Scientist: The target is pantothenate synthetase: MRLMMKFTIPVEKGNEAERDGTLVKAIAGLIEEVKAEASYFALEDGKRMGIIIFEETDQARMPKLNEPLFAALNASIEIQPVLTADDLQRAL

The starting minibinder is: RPIYTERELLDAGRDIALHQLDYFGPENLRYEVTQTADGEVRTRDFVLYSRADGRPRLIVRVTFIPD

Computed backbone of the complex, before any changes:
Amino acid sequence: MRLMMKFTIPVEKGNEAERDGTLVKAIAGLIEEVKAEASYFALEDGKRMGIIIFEETDQARMPKLNEPLFAALNASIEIQPVLTADDLQRAL
Amino acid sequence: RPIYTERELLDAGRDIALHQLDYFGPENLRYEVTQTADGEVRTRDFVLYSRADGRPRLIVRVTFIPD
């Protein structure tokens, strides 16, 4: 199943994690672990925000992906199943 | 066809949230639905709230294309 994961990092924790290198390590580790097909980064209301798109077939793996972000970055996470344009066309 | 049914999407979203219960506790899982003004369902969310501050920490959002 193709998923969009959006995470936001509180301002103070994000600044701390950038200074000590844990921000880059956590995000790079996540991207590598899921072999993300796309990643995007921005600020949302002053908070560091990331979006990754990846395919996952084993929902039991989700704690391994999410819990480092909760623990290391105090992140908030939104996960949503998504379709490509090709997926949508095949449904028609 | 590789497209998931509404039931399959809901089951996957629920399963993602259930795997997080050890981290959050089962009492902090809520099922939330949003609708349009005419009653069309827009989202079905499995929401896990933080024990520490009571705010949402994980949202697994399932959206549907209206049939």
């Amino acid at each position: 199943m193709r998923l969009m994961m959006k995470f936001t990092i509180p301002v103070e924790k994000g600044n701390e994690a950038e200074r000590d290198g844990t921000l880059v390590k956590a995000i790079a580790g996540l991207i590598e672990e899921v072999k993300a097909e796309a990643s995007y980064f921005a600020l949302e209301d002053g908070k560091r925000m990331g979006i990754i798109i990846f395919e996952e077939t084993d929902q039991a793996r989700m704690p391994k992906l999410n819990e480092p972000l909760f623990a290391a970055l105090n992140a908030s996470i939104e996960i949503q199943p998504v379709l490509t344009a090709d997926d949508l066309q095949r449904a028609l | 066809r590789p497209i998931y049914t509404e039931r399959e999407l809901l089951d996957a979203g629920r399963d993602i949230a259930l795997h997080q219960l050890d981290y959050f506790g089962p009492e902090n899982l809520r099922y939330e639905v949003t609708q349009t003004a005419d009653g069309e369902v827009r989202t079905r969310d499995f929401v896990l709230y933080s024990r520490a501050d009571g705010r949402p920490r994980l949202i697994v959002r399932v959206t549907f294309i209206p049939d």

Colleague: All structures and outcomes here are computed rather than measured, with each substitution's effect inferred from a predicted complex.

Scientist: Is the binder's R1S+H19L+Q20N variant a predicted gain or loss for binding?

Colleague: Seemingly a loss, so the starting sequence remains the working design. In the binder's helix, L19 trades the target's A60 for M62, while the shorter N20 keeps the hydrogen bond to target N66 but loses the one to E67. Binder I16 also loses packing, and position 1 only grazes the target either way. Thinner helix contacts may be the cost, though no single substitution can be blamed.

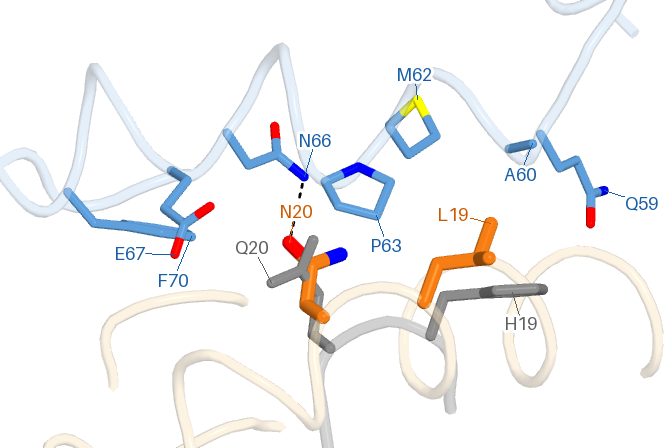
Q20N and H19L are shown by target Q59, P63, N66 and E67, with old side chains gray, new ones orange and target residues blue. Dashes in these pictures mark polar contacts in a single prediction; the text goes by what most predictions agree on, which may be fewer bonds.

Scientist: Does A12N+I16K+F24L retain less predicted affinity than the working design?

Colleague: Yes, far less, and the variant has no reliable placement. All three are helix positions. Originally A12 rests on the target's M1, I16 on its L3, Q59, M62 and I79, and F24 on its F70. Putting a charged lysine into that largely hydrophobic patch is plausibly costly, but the other substitutions could contribute.

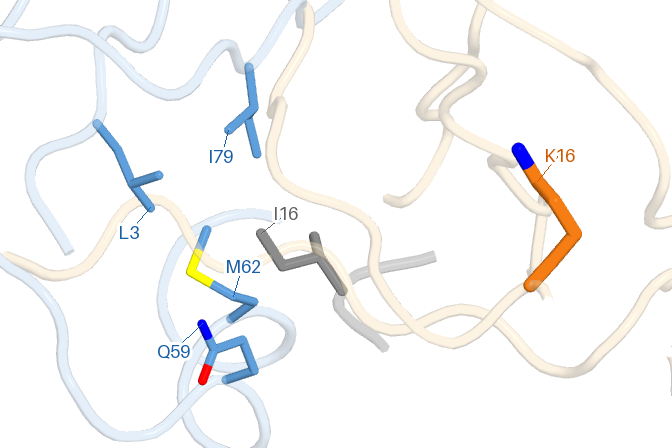
I16K is laid onto the earlier pose, beside target L3, Q59, M62 and I79.

Scientist: Does F24Y+I59M+R61E weaken predicted binding?

Colleague: Yes, greatly, and the docking becomes uncertain. Binder I59 and R61 lie on the third strand, which pairs backbone to backbone with the target's I77 and I79. R61 forms a salt bridge with target E78, so glutamate there might replace attraction with repulsion. The methionine and the tyrosine's added hydroxyl cannot be judged separately.

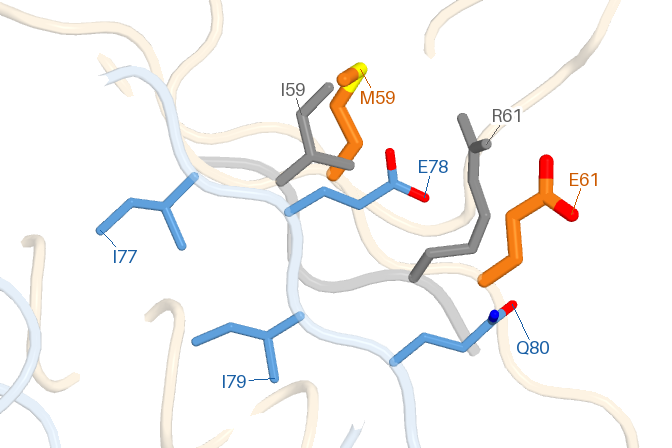
R61E and I59M are overlaid on the earlier pose, with target I77, E78, I79 and Q80.

Scientist: Would you call E8R alone a gain or a loss?

Colleague: A large predicted loss, with no trustworthy pose. E8, in the binder's helix, only brushes the target's M1, so its contacts don't explain this. The charge reversal might disturb the binder itself or repel the target's R2, but that is conjecture.

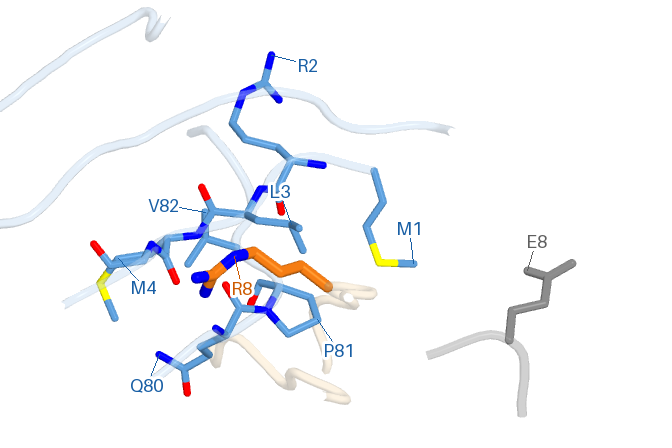
E8R is placed on the earlier pose, with target residues including M1, R2, L3 and P81.

Scientist: Is I59T expected to hold less affinity than the working design?

Colleague: No, it holds more in the prediction and becomes the working design. Threonine keeps the backbone bonds to target I77 and I79 but drops isoleucine's packing on E78. It is branched and suits a strand, and being smaller and polar, it may sit more comfortably beside that acid. Elsewhere, binder Y4 gains a hydrogen bond to the backbone of target R2.

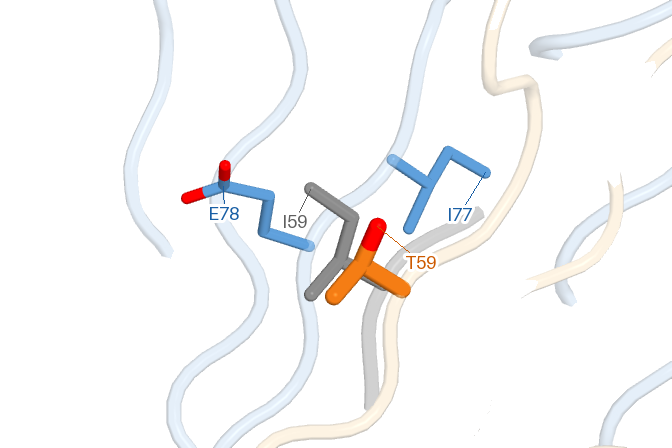
I59T is shown beside target I77 and E78.

Scientist: Does I3P+H19L+Q20N weaken binding in the model?

Colleague: No, it strengthens predicted binding, and all three substitutions carry forward. P3, in the binder's opening loop, keeps the target's L83 but leaves D87. L19 covers target Q59, A60 and P63 as histidine did, and N20 keeps the bond to N66 while leaving F70. Binder Y4 and F24 gain packing, although I16 loses some.

Scientist: But H19L and Q20N were part of a loss in the first round.

Colleague: There they accompanied R1S, without T59, so context seems to matter. Proline may stiffen the loop helpfully, but its effect isn't isolated.

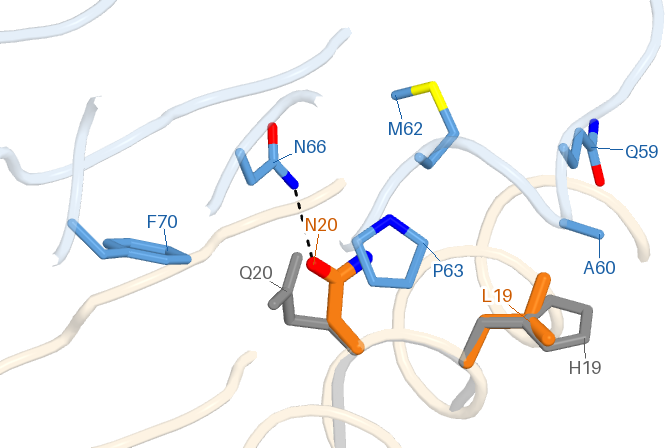
Q20N and H19L are shown with target Q59, A60, P63, N66 and F70.

Scientist: Does Y4L come out as a gain or a loss?

Colleague: Seemingly a large loss, with no dependable complex predicted. From the binder's opening loop, Y4 lies against the target's M1, P81 and L83 and hydrogen bonds to its R2 backbone. Leucine lacks both the broad ring and the hydroxyl, suggesting that hydrophobicity alone is not enough here.

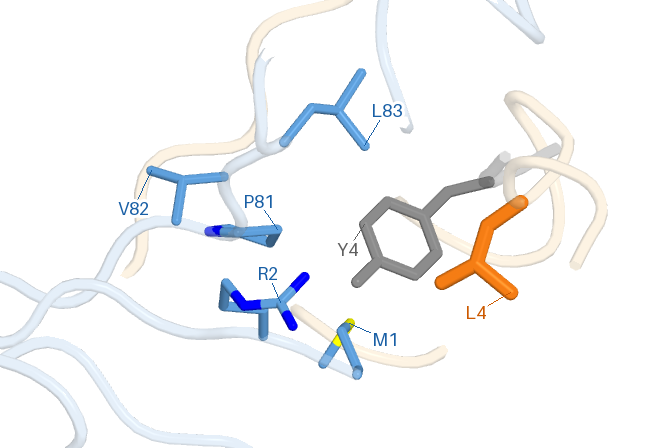
Y4L is superimposed on the earlier pose, among target M1, R2, P81 and L83.

Scientist: Does T59I retain less modelled affinity than the working design?

Colleague: Yes, far less, so threonine stays. Isoleucine preserves the strand pairing and packs on target E78 again, while binder Y4 loses its bond to target R2 and its packing on P81 and L83. That bond has now followed threonine in both directions, so position 59 may influence how the whole binder sits.

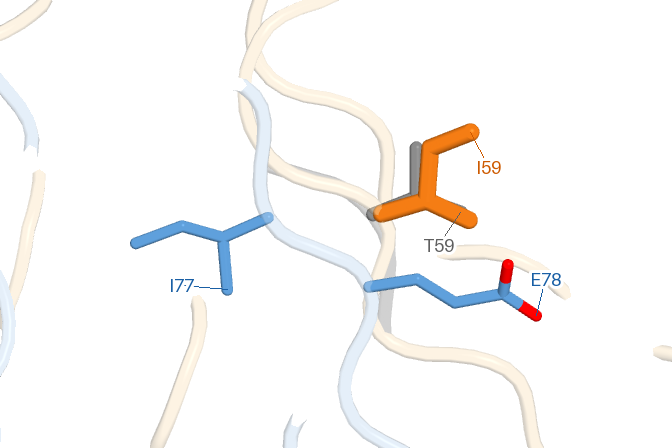
T59I is shown next to target I77 and E78.

Scientist: Is P2F+L19S+F24L predicted to weaken binding?

Colleague: Yes, severely. In the loop, F2 gains packing on the target's L83 and A91, but the helix gives up coverage. S19 keeps only target P63, losing Q59 and A60, and L24 keeps only F70, losing P63, N66 and E67. The smaller helix side chains probably cost more than the loop gains.

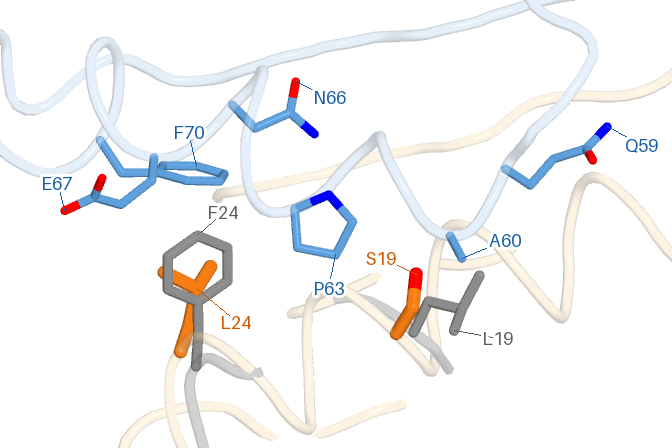
F24L and L19S are shown against target Q59, A60, P63, N66, E67 and F70.

Scientist: In your view, is R1Y+Y23F+R61Q a gain or a loss?

Colleague: A loss, by the prediction. Y1 finds the target's L83, but in the helix, F23 loses tyrosine's hydrogen bond to target E67 and its packing on K64. Q61 keeps the backbone bond to target I79, and R61's salt bridge is already absent in the working design. The missing hydroxyl is a reasonable suspect, though unproven.

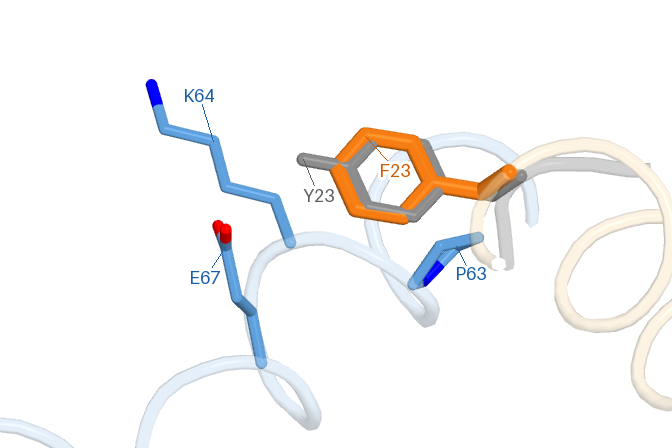
Y23F is shown with target P63, K64 and E67.

Scientist: Does P2V+N20F+R61K keep less affinity than the working design?

Colleague: No, it is predicted to hold more, and becomes the working design. F20 gives up the hydrogen bond to target N66 and spreads across M62, P63, N66 and F70. V2 packs on target L83 and D87, K61 preserves the strand pairing, and binder F24 and L29 gain contacts with target A71 and F70, respectively. A ring filling that mostly hydrophobic surface is an appealing explanation, but the credit belongs to the set.

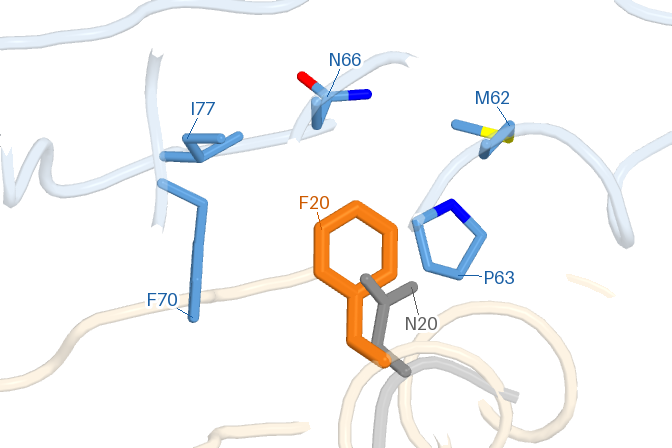
N20F is shown among target M62, P63, N66, F70 and I77.

Scientist: Does R57Y weaken the computed binding?

Colleague: Yes, it does. R57, on the binder's pairing strand, hydrogen bonds to the target's N74 and to the backbone of F70 and A75. Tyrosine keeps the packing on F70 and the backbone pairing with I77, but loses those other bonds. Arginine's long reach and multiple donors seem better suited to this loop of the target.

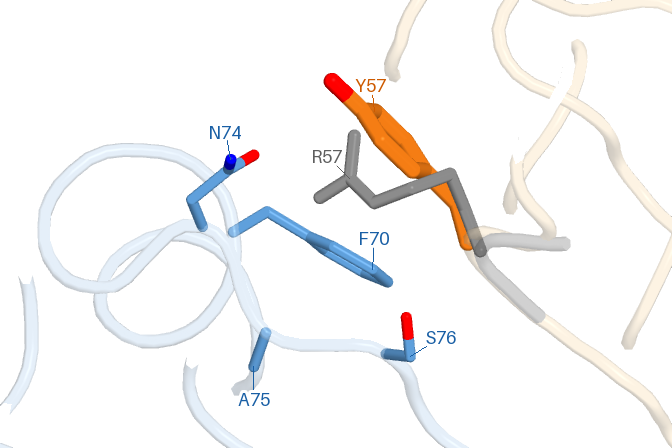
R57Y is shown beside target F70, N74, A75 and S76.

Scientist: Is R57V+L58F+T59F a gain or a loss for binding?

Colleague: Seemingly a heavy loss. The strand stays paired, with F58 adding packing on target F70 and F59 on E78. However, V57 cannot make arginine's side-chain hydrogen bonds, and binder F20 loses contact with target F70. Extra bulk apparently fails to compensate, consistent with the single substitutions at 57 and 59.

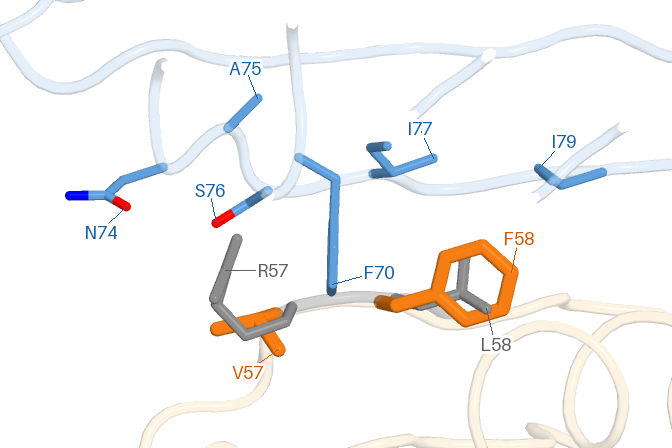
R57V and L58F are shown with target F70, N74, A75, I77 and I79.

Scientist: Does A12R+F20L+R57P retain less affinity than the working design?

Colleague: Yes, far less in the prediction. R12 still touches the target's M1, but L20 falls short of its F70. P57 keeps only a backbone bond to target I77, losing the hydrogen bonds around N74 and the packing on F70. Helix and strand both loosen their hold on that ring, which may account for the drop.

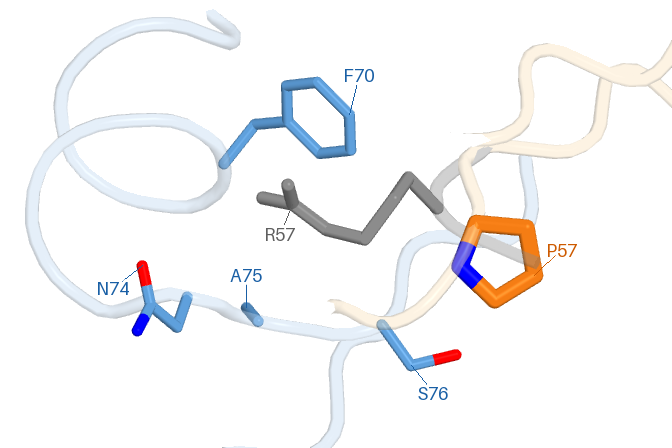
R57P is shown near target F70, N74, A75 and S76.

Scientist: Does F20N+Y23R+E32Q weaken binding?

Colleague: Yes, sharply, according to the model. R23 forms a salt bridge with target E67 and touches F70, but leaves P63 and K64. N20 merely skims the surface that phenylalanine covered, and position 32, on the binder's first strand, makes no lasting contact either way. The salt bridge seemingly cannot offset the lost aromatic packing.

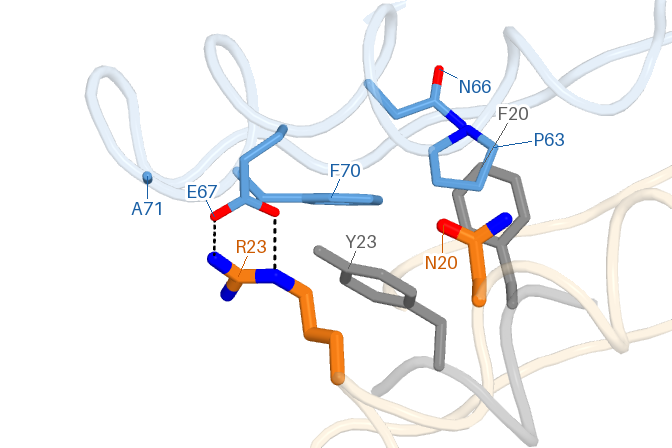
Y23R and F20N are shown with target P63, N66, E67 and F70, the old binder laid onto the new pose.

Scientist: Is I16R+L19E+R55K a gain or a loss?

Colleague: A large predicted loss, with no settled binding position. In the working design, I16 and L19 cover the target's Q59, A60, M62 and P63, and charged replacements plausibly suit that patch poorly. Lysine may also fail to reproduce the hydrogen bonds from the binder's loop residue R55 to target N74 and S76.

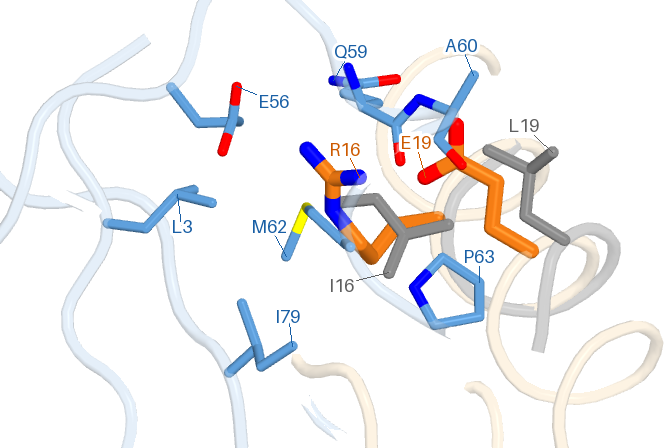
I16R and L19E are laid onto the earlier pose, with target residues including Q59, A60, M62 and P63.

Scientist: Which design is best overall?

Colleague: The working design from round eleven, carrying P2V+I3P+H19L+Q20F+I59T+R61K relative to the start. It is predicted to bind far better than the starting binder, with a confidently modelled interface: RVPYTERELLDAGRDIALLFLDYFGPENLRYEVTQTADGEVRTRDFVLYSRADGRPRLTVKVTFIPD

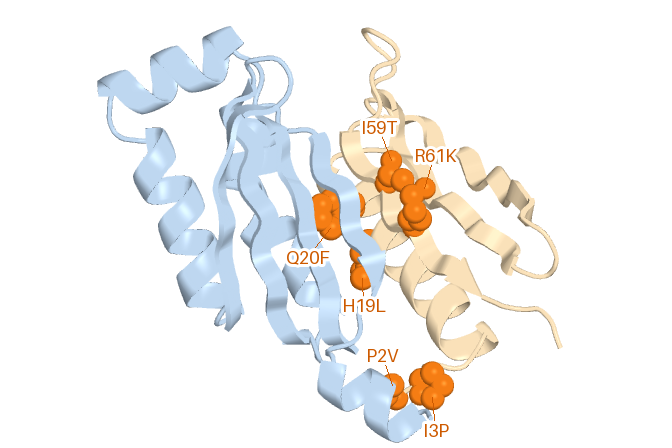
The final complex shows the target in pale blue and the binder in pale orange, with side chains that differ from the start as orange spheres.

Scientist: What does this target want from a binder?

Colleague: The predictions favor a strand paired with the target's I77 and I79, carrying arginine at binder position 57 for hydrogen bonds around target N74, and threonine rather than isoleucine at 59. In the opening loop, they favor tyrosine at 4, against target M1, R2, P81 and L83. Single substitutions support each of these choices.

Less directly, they favor a helix with hydrophobic I16 and L19 and aromatic F20 and F24 covering the target from Q59 to A71, plus Y23 bonding to target E67. They argue against charges at binder 16 and 19, smaller side chains at 20 and 24, extra bulk at 59 and arginine at 8, and against adding packing at the expense of the hydrogen bonds from Y4 and R57.